# Reading substitutions in a minibinder for methylmalonyl-CoA mutase

The binder covers a patch of methylmalonyl-CoA mutase where helices meet loops. One part is polar, with histidine, aspartate and arginine side by side, while the other is rich in isoleucine, proline and glycine.

Target sequence: MSEKRIRVLVAKPGLDGHDRGAKVIAQALRDAGMEVVYTGLRQTPEQIVAAALQEDVDVVGMSILSGAHGTLFPEVVNLLREKGAGDVLVVGGGIIPDDDIPALKEAGVAEVFGPGTPLANVVQYIKDKLN

Starting binder, a 94-residue helical design: SEYERQLRKDKKLIKKFLKELVEILEEEGPESKSVYVFASFLLDGVESNHEKFPDDEEFKELVKLYKEIDKNFGKDPEKVRNLILEIKEKFVDN

In silico complex, binder last:
């Protein structure tokens, strides 16, 4: 009997130089039983998608502190679709204005978690979407 | 100016999330992993804003307080609680 663990890529696209939150959420997801790969700082959408394919992930989670999420998150979604990985769940997190969330969801980001979202809710959302 | 407009927007956003941090703290307590994750994202946010707006004393003070929270997580939970409540009193309730 094999246990299927959810595999998550945690990524920080753009020029954001601060990743304390990304490291802590990655460890928290690991503690919840997920396999997590953190890409490090300043990844391009192409690098994120390449890592997602190489690691065969179920989820790409991205966080960003600047205003570039409106361009970079949709580009990751589009590249995943182009590479035949449109079934990968894409979620956003971190400090993102509420007003920006509807456009991200329209572009194919499944959910955007504010930093105040309880960890249990993040974990449960991912489990529910993946069954 | 564009600088001043962006400063106001970023402060409003950070203060909104400070209110939410206090809510999670009250619900789950200062040892909560959710509180730790949340405070860690806010530290990233306040540090980034301090770099963008180095003359702003509010972001400078927030960086100091959030670094103390990070230092004390898992070690002194009542100090963590008191630091988060201090941030609320100084920067949310005004």
């Amino acid at each position: 009997m094999s246990e299927k663990r959810i595999r998550v890529l945690v990524a920080k696209p753009g020029l954001d130089g601060h990743d304390r939150g990304a490291k802590v959420i990655a460890q928290a997801l690991r503690d919840a039983g997920m396999e997590v790969v953190y890409t490090g700082l300043r990844q391009t959408p192409e690098q994120i998608v390449a890592a997602a394919l190489q690691e065969d992930v179920d989820v790409v989670g991205m966080s960003i502190l600047s205003g570039a999420h409106g361009t970079l998150f949709p580009e990751v979604v589009n590249l995943l679709r182009e590479k035949g990985a449109g079934d990968v769940l894409v979620v956003g997190g971190g400090i993102i204005p509420d007003d920006d969330i509807p456009a991200l969801k329209e572009a194919g980001v499944a959910e955007v978690f504010g930093p105040g979202t309880p960890l249990a809710n993040v974990v449960q959302y991912i489990k529910d979407k993946l069954n | 100016s564009e600088y001043e407009r962006q400063l106001r927007k970023d402060k409003k956003l950070i203060k909104k999330f400070l209110k939410e941090l206090v809510e999670i703290l009250e619900e789950e307590g200062p040892e909560s992993k959710s509180v730790y994750v949340f405070a860690s994202f806010l530290l990233d946010g306040v540090e980034s804003n301090h770099e963008k707006f180095p003359d702003d004393e509010e972001f400078k003070e927030l960086v100091k307080l959030y670094k103390e929270i990070d230092k004390n997580f898992g070690k002194d939970p009542e100090k963590v609680r008191n630091l988060i409540l201090e941030i609320k009193e100084k920067f949310v309730d005004n």

All structures and binding outcomes here are computed predictions, and none comes from an experiment. Each mutant is made from the current lead and compared with it, beginning with the starting binder. Substitutions always refer to the binder.

## p.Phe38Val

What does p.Phe38Val, in helix 2, do?

Result: It is predicted to be neutral, so the lead stays. Phenylalanine lies against the target's loop residues Pro115 and Gly116, whereas valine reaches only Pro115. Binder Glu20 and Ile24 now meet Gly116, perhaps compensating.

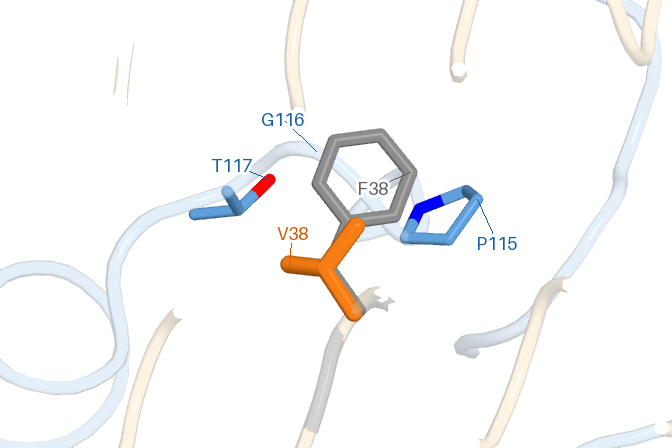
Binder p.Phe38Val, with the old side chain gray, the new one orange, and target Pro115, Gly116 and Thr117 blue. The close-ups each come from a single predicted structure, whose polar contacts are dashed; the text counts only contacts that most of the models share.

## p.Phe17Leu

How does p.Phe17Leu, in helix 1, fare?

Result: The prediction is neutral, and it is not kept. Leucine touches target Ile95 and Pro115 as phenylalanine does, suggesting that this nonpolar spot does not require a ring.

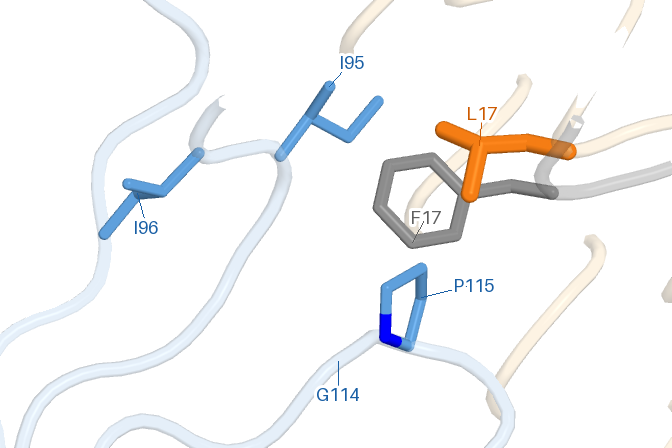
Binder p.Phe17Leu beside target Ile95 and Pro115.

## p.Gly45Phe

What follows when p.Gly45Phe adds a ring to helix 2?

Result: The mutant is predicted to be neutral and is set aside. Glycine only grazes target Leu65, while phenylalanine rests against Leu65 and Ile95. More nonpolar contact does not guarantee a better design.

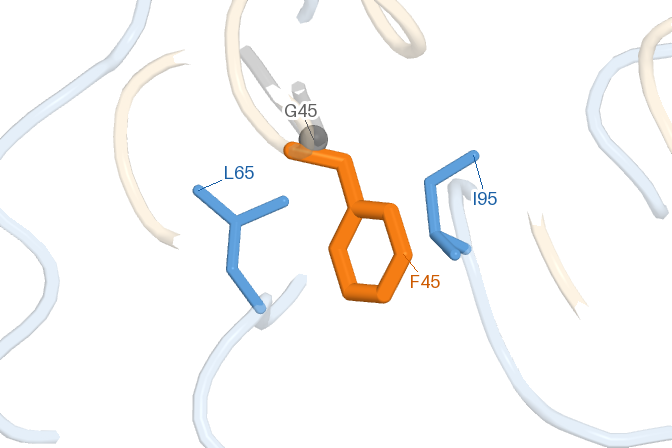
Binder p.Gly45Phe with target Leu65 and Ile95.

## p.Ser34Asn

What is the effect of p.Ser34Asn, early in helix 2?

Result: Predicted to be beneficial, this mutant becomes the current lead. Asparagine keeps serine's hydrogen bond to the backbone of target Leu119 and also reaches Pro118. The longer polar side chain may fit more closely, although new contacts elsewhere, including binder Ile24 with target Gly116, could contribute.

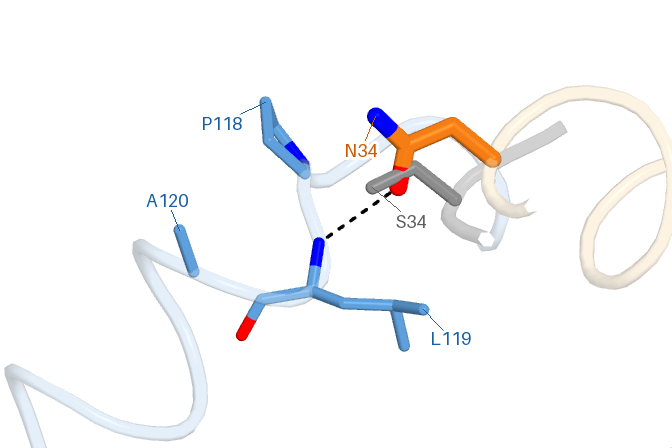
Binder p.Ser34Asn near target Pro118, Leu119 and Ala120.

## p.Lys33Trp and p.Phe41Ala

How do p.Lys33Trp and p.Phe41Ala act together in helix 2?

Result: The pair is predicted to be strongly deleterious and is dropped. Tryptophan trades lysine's salt bridge with target Asp31 for contact with Leu119. Alanine largely vacates the surface that binder Phe41 covers: target Gly21, Ile25, Gly94, Ile95 and Pro115. That gap is a plausible cause, but neither substitution is tested alone.

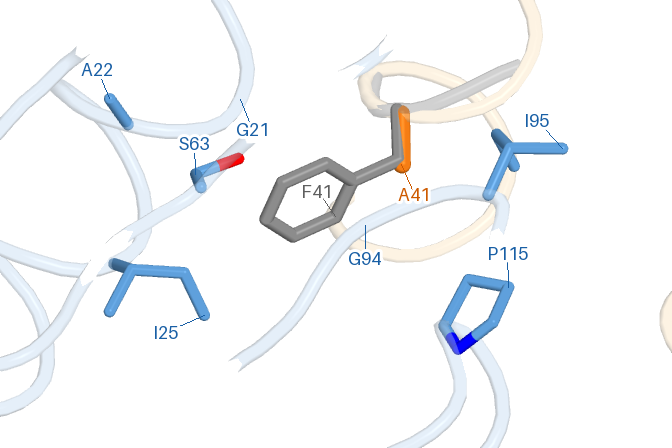
Binder p.Phe41Ala among target Gly21, Ile25, Gly94, Ile95 and Pro115.

## p.Val37Ile

Does the extra carbon of p.Val37Ile matter in helix 2?

Result: It is predicted to be beneficial and is carried forward. Isoleucine retains valine's contacts with target Val24 and Leu119 and adds Ile25, probably filling the space between these nonpolar helical residues more fully.

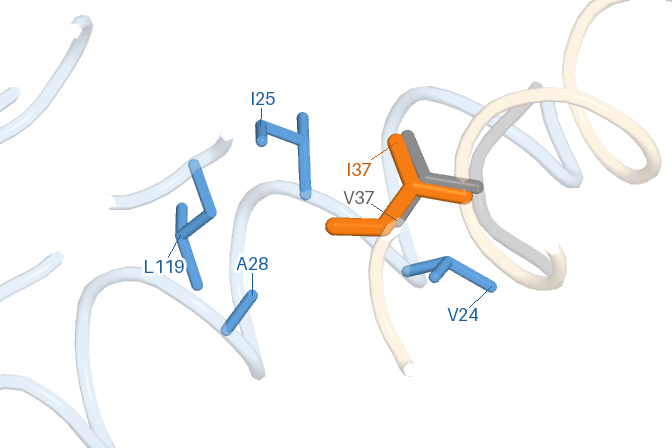
Binder p.Val37Ile facing target Val24, Ile25, Ala28 and Leu119.

## p.Asp44Gln

What happens with p.Asp44Gln, further along helix 2?

Result: A strongly deleterious effect is predicted, so aspartate stays. It accepts hydrogen bonds from the backbone of target Arg20 and Gly21 at the start of a helix, a setting that generally suits a short, negative side chain. The longer, uncharged glutamine bonds to target Lys12 instead, and binder Tyr36 and Ser40 also lose hold of Arg20.

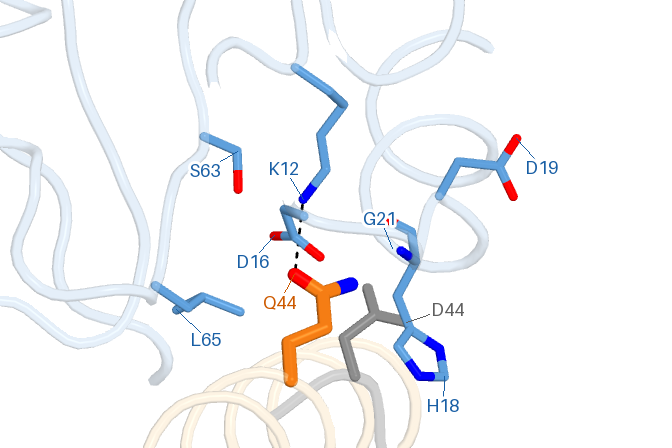
Binder p.Asp44Gln with target Lys12, His18, Gly21 and Leu65.

## p.Phe38Tyr and p.Lys52His

What comes of combining p.Phe38Tyr and p.Lys52His in helix 2?

Result: Together they are predicted to be strongly deleterious, and neither is kept. Tyrosine touches target Pro115 and Gly116 like phenylalanine, and binder position 52 makes no lasting contact in either form. Binder Ile37 loses target Leu119, but the contacts hardly explain so large a drop.

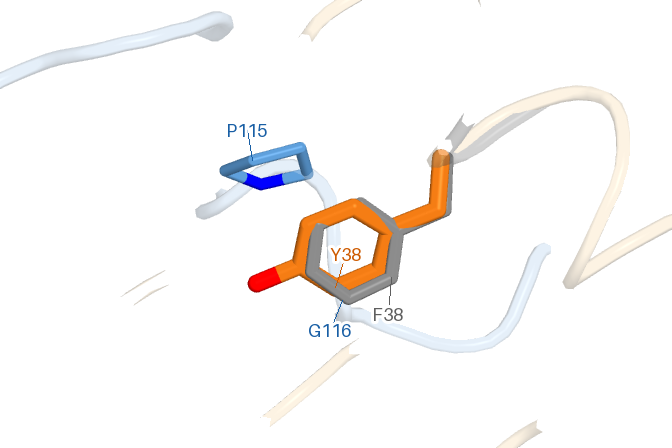
Binder p.Phe38Tyr against target Pro115 and Gly116.

## p.Phe38Lys

How does the design respond to p.Phe38Lys?

Result: The substitution is predicted to be deleterious, leaving the lead unchanged. Lysine still reaches target Pro115 and Gly116, but may pay for carrying a charge beside this uncharged stretch. Binder Ile24 and Ser48 also part from target Gly116 and Leu65, respectively.

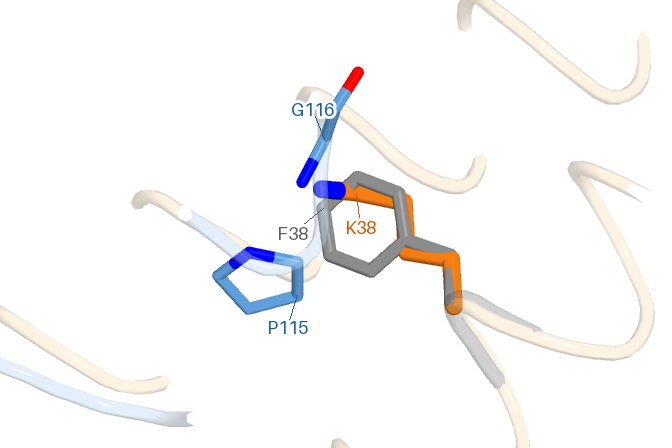
Binder p.Phe38Lys beside target Pro115 and Gly116.

## p.Asp44Tyr

What if p.Asp44Tyr replaces an acid with a ring?

Result: This is predicted to be strongly deleterious and is discarded. The mutant cannot be placed reliably on the target, so its contacts are unknown. Tyrosine presumably cannot reproduce aspartate's bonds to the backbone of target Arg20 and Gly21.

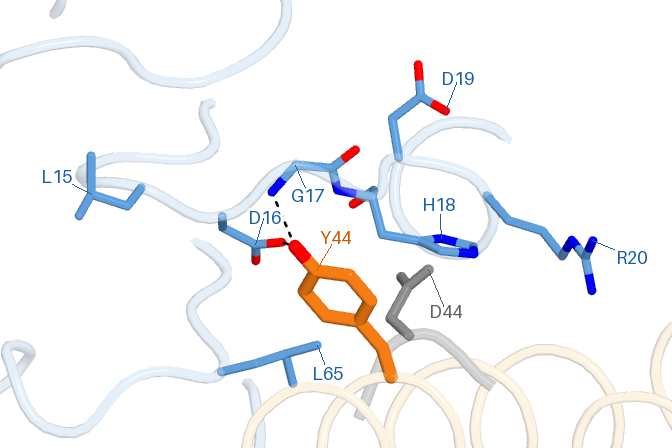
Binder p.Asp44Tyr with target His18, Asp19, Arg20 and Leu65.

## p.Lys33Leu and p.Phe41Tyr

Where do p.Lys33Leu and p.Phe41Tyr leave the design?

Result: The combination is predicted to be neutral, and the lead stands. Leucine gives up the salt bridge to target Asp31 and only brushes Ala28 and Leu119. Tyrosine covers much of phenylalanine's site, exchanging target Ile25 for Ile95. Either ring may serve, though opposing effects could be cancelling.

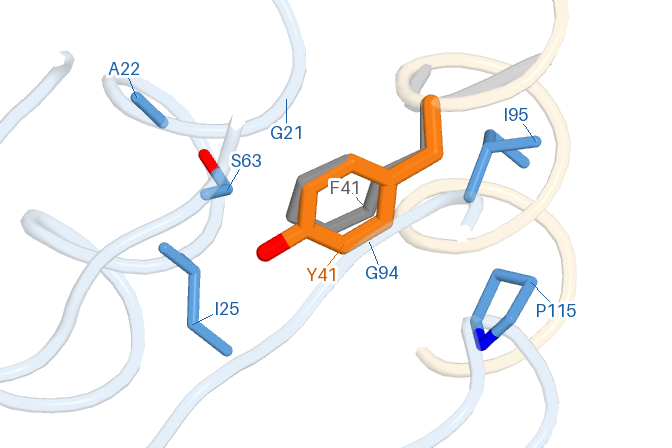
Binder p.Phe41Tyr among target Gly21, Ile25, Gly94, Ile95 and Pro115.

## p.Phe38Tyr

What does p.Phe38Tyr do alone?

Result: It is predicted to be strongly deleterious even without p.Lys52His, and is not retained. Contacts with target Pro115 and Gly116 persist and offer no explanation. The added hydroxyl may crowd the loop or be buried without a partner.

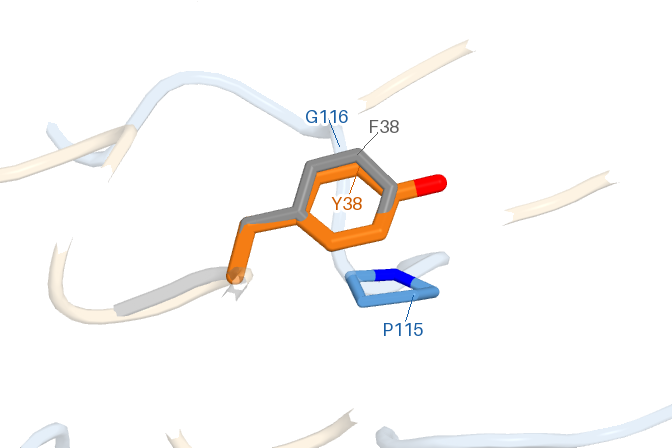
Binder p.Phe38Tyr next to target Pro115 and Gly116.

## p.Phe38Ala

And p.Phe38Ala, at the same position?

Result: Alanine is predicted to be beneficial and enters the current lead. It keeps target Pro115 and releases Gly116, while binder Ile14 gains target Ile95. A methyl group may let the binder settle against the loop better than phenylalanine or valine does, without the polarity of tyrosine or lysine.

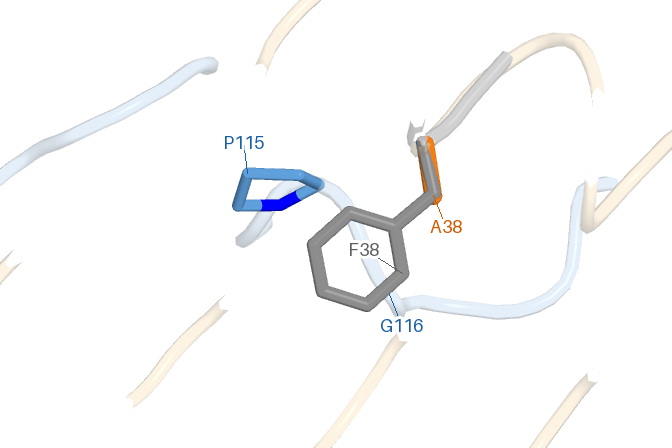
Binder p.Phe38Ala with target Pro115 and Gly116.

## p.Asp44Phe

How does p.Asp44Phe compare with this lead?

Result: The prediction is strongly deleterious, so aspartate remains. Phenylalanine touches target His18 and Leu65, but its ring cannot make the backbone hydrogen bonds to Arg20 and Gly21. As with glutamine, binder Tyr36 and Ser40 lose Arg20, suggesting that aspartate helps position its neighbours.

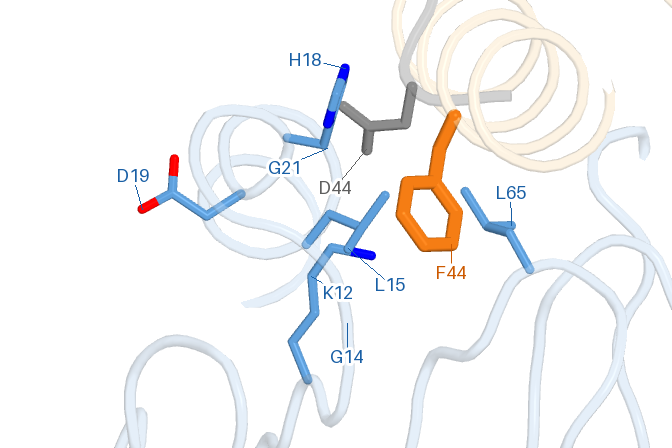
Binder p.Asp44Phe near target His18, Asp19, Gly21 and Leu65.

## p.Asn34Ile and p.Asp44Ser

What is the joint effect of p.Asn34Ile and p.Asp44Ser?

Result: They are predicted to be strongly deleterious and are dropped. No dependable bound arrangement emerges. Both replaced side chains bond to target backbone, asparagine at Leu119 and aspartate at Arg20 and Gly21, so either change could be responsible.

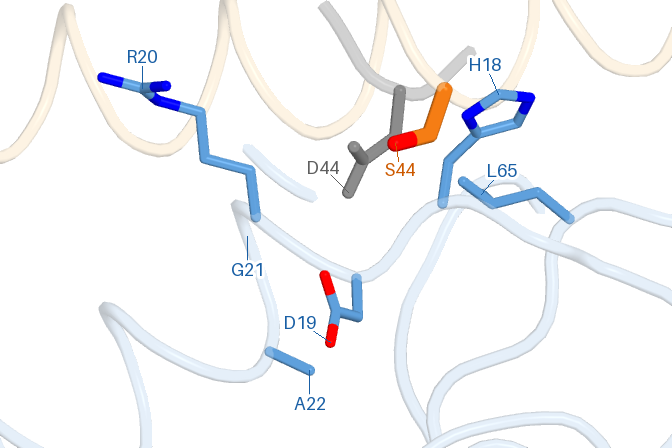
Binder p.Asp44Ser beside target His18, Asp19, Arg20 and Gly21.

## p.Tyr36Leu and p.Glu47Gln

How do p.Tyr36Leu and p.Glu47Gln, both in helix 2, perform?

Result: The pair is predicted to be beneficial, and both are carried forward. Leucine stays against target Val24 and glutamine against His18, but the old hydrogen bonds to Arg20 and His18 disappear. Binder Asp70 gains packing with target Arg20. The contacts do not clearly explain the gain, and neither substitution can take sole credit.

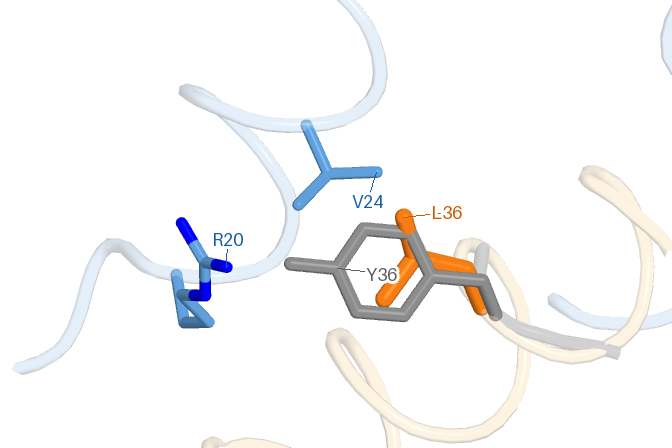
Binder p.Tyr36Leu with target Arg20 and Val24.

## p.Ala38Tyr and p.Asp44Asn

What happens when p.Ala38Tyr accompanies p.Asp44Asn?

Result: This mutant is predicted to be strongly deleterious, and the lead holds. Its placement is too uncertain to read contacts. Asparagine removes the charge beside target Arg20 and Gly21, but tyrosine near Pro115 already fares badly alone, so the cost of losing that charge remains unknown.

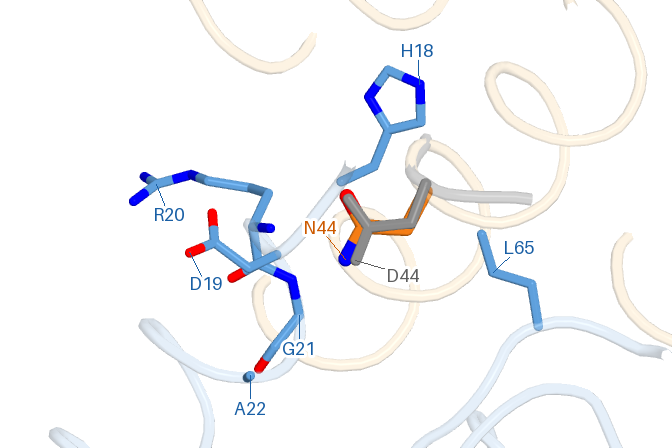
Binder p.Asp44Asn, overlaid on the earlier design's pose, with target His18, Asp19, Arg20 and Gly21.

## p.Leu18Gln and p.Lys33Ile

What do p.Leu18Gln in helix 1 and p.Lys33Ile in helix 2 do together?

Result: A beneficial effect is predicted, and both join the current lead. Binder position 18 has no persistent target contact before or after. Isoleucine exchanges the salt bridge with target Asp31 for nonpolar contact with Leu119. Binder Gln47 gains a hydrogen bond to target His18, while binder Ile37 loses target Val24. The new packing may help, but the substitutions are not tested separately.

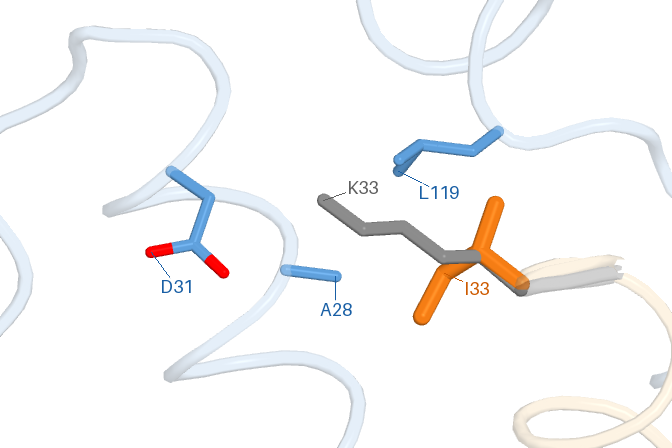
Binder p.Lys33Ile near target Ala28, Asp31 and Leu119.

## The final design

The best design carries p.Leu18Gln, p.Lys33Ile, p.Ser34Asn, p.Tyr36Leu, p.Val37Ile, p.Phe38Ala and p.Glu47Gln. It is predicted to be far better than the start, with a confidently modelled interface.

Final sequence: SEYERQLRKDKKLIKKFQKELVEILEEEGPESINVLIAASFLLDGVQSNHEKFPDDEEFKELVKLYKEIDKNFGKDPEKVRNLILEIKEKFVDN

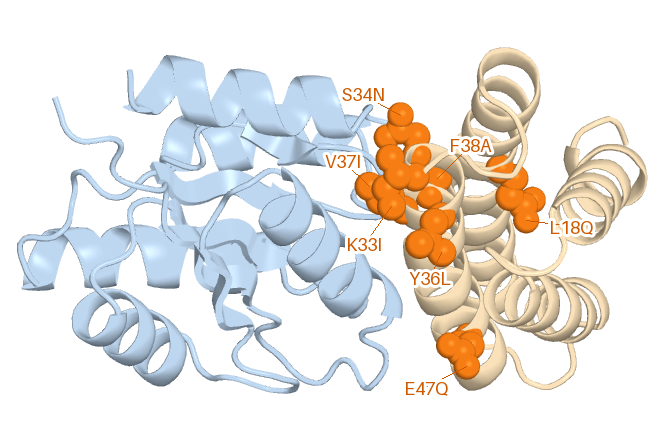
The final complex, with the target pale blue, the binder pale orange and side chains that differ from the start as orange spheres.

## What this target wants from a binder

The predictions favor an interface carried mainly by binder helix 2, with Asp44 bonding to the backbone of target Arg20 and Gly21. They also favor binder Asn34 against target Pro118 and Leu119, binder Ile37 against target Ile25, and the small binder Ala38 against target Pro115. In helix 1, phenylalanine or leucine at position 17 covers target Ile95 and Pro115.

Paired substitutions give less certain support for an aromatic ring at binder position 41, aliphatic residues at 33 and 36, and glutamine at 47. The changes to avoid, on these predictions, are replacing binder Asp44, putting tyrosine or lysine at 38 and, probably, cutting the ring at 41 back to alanine.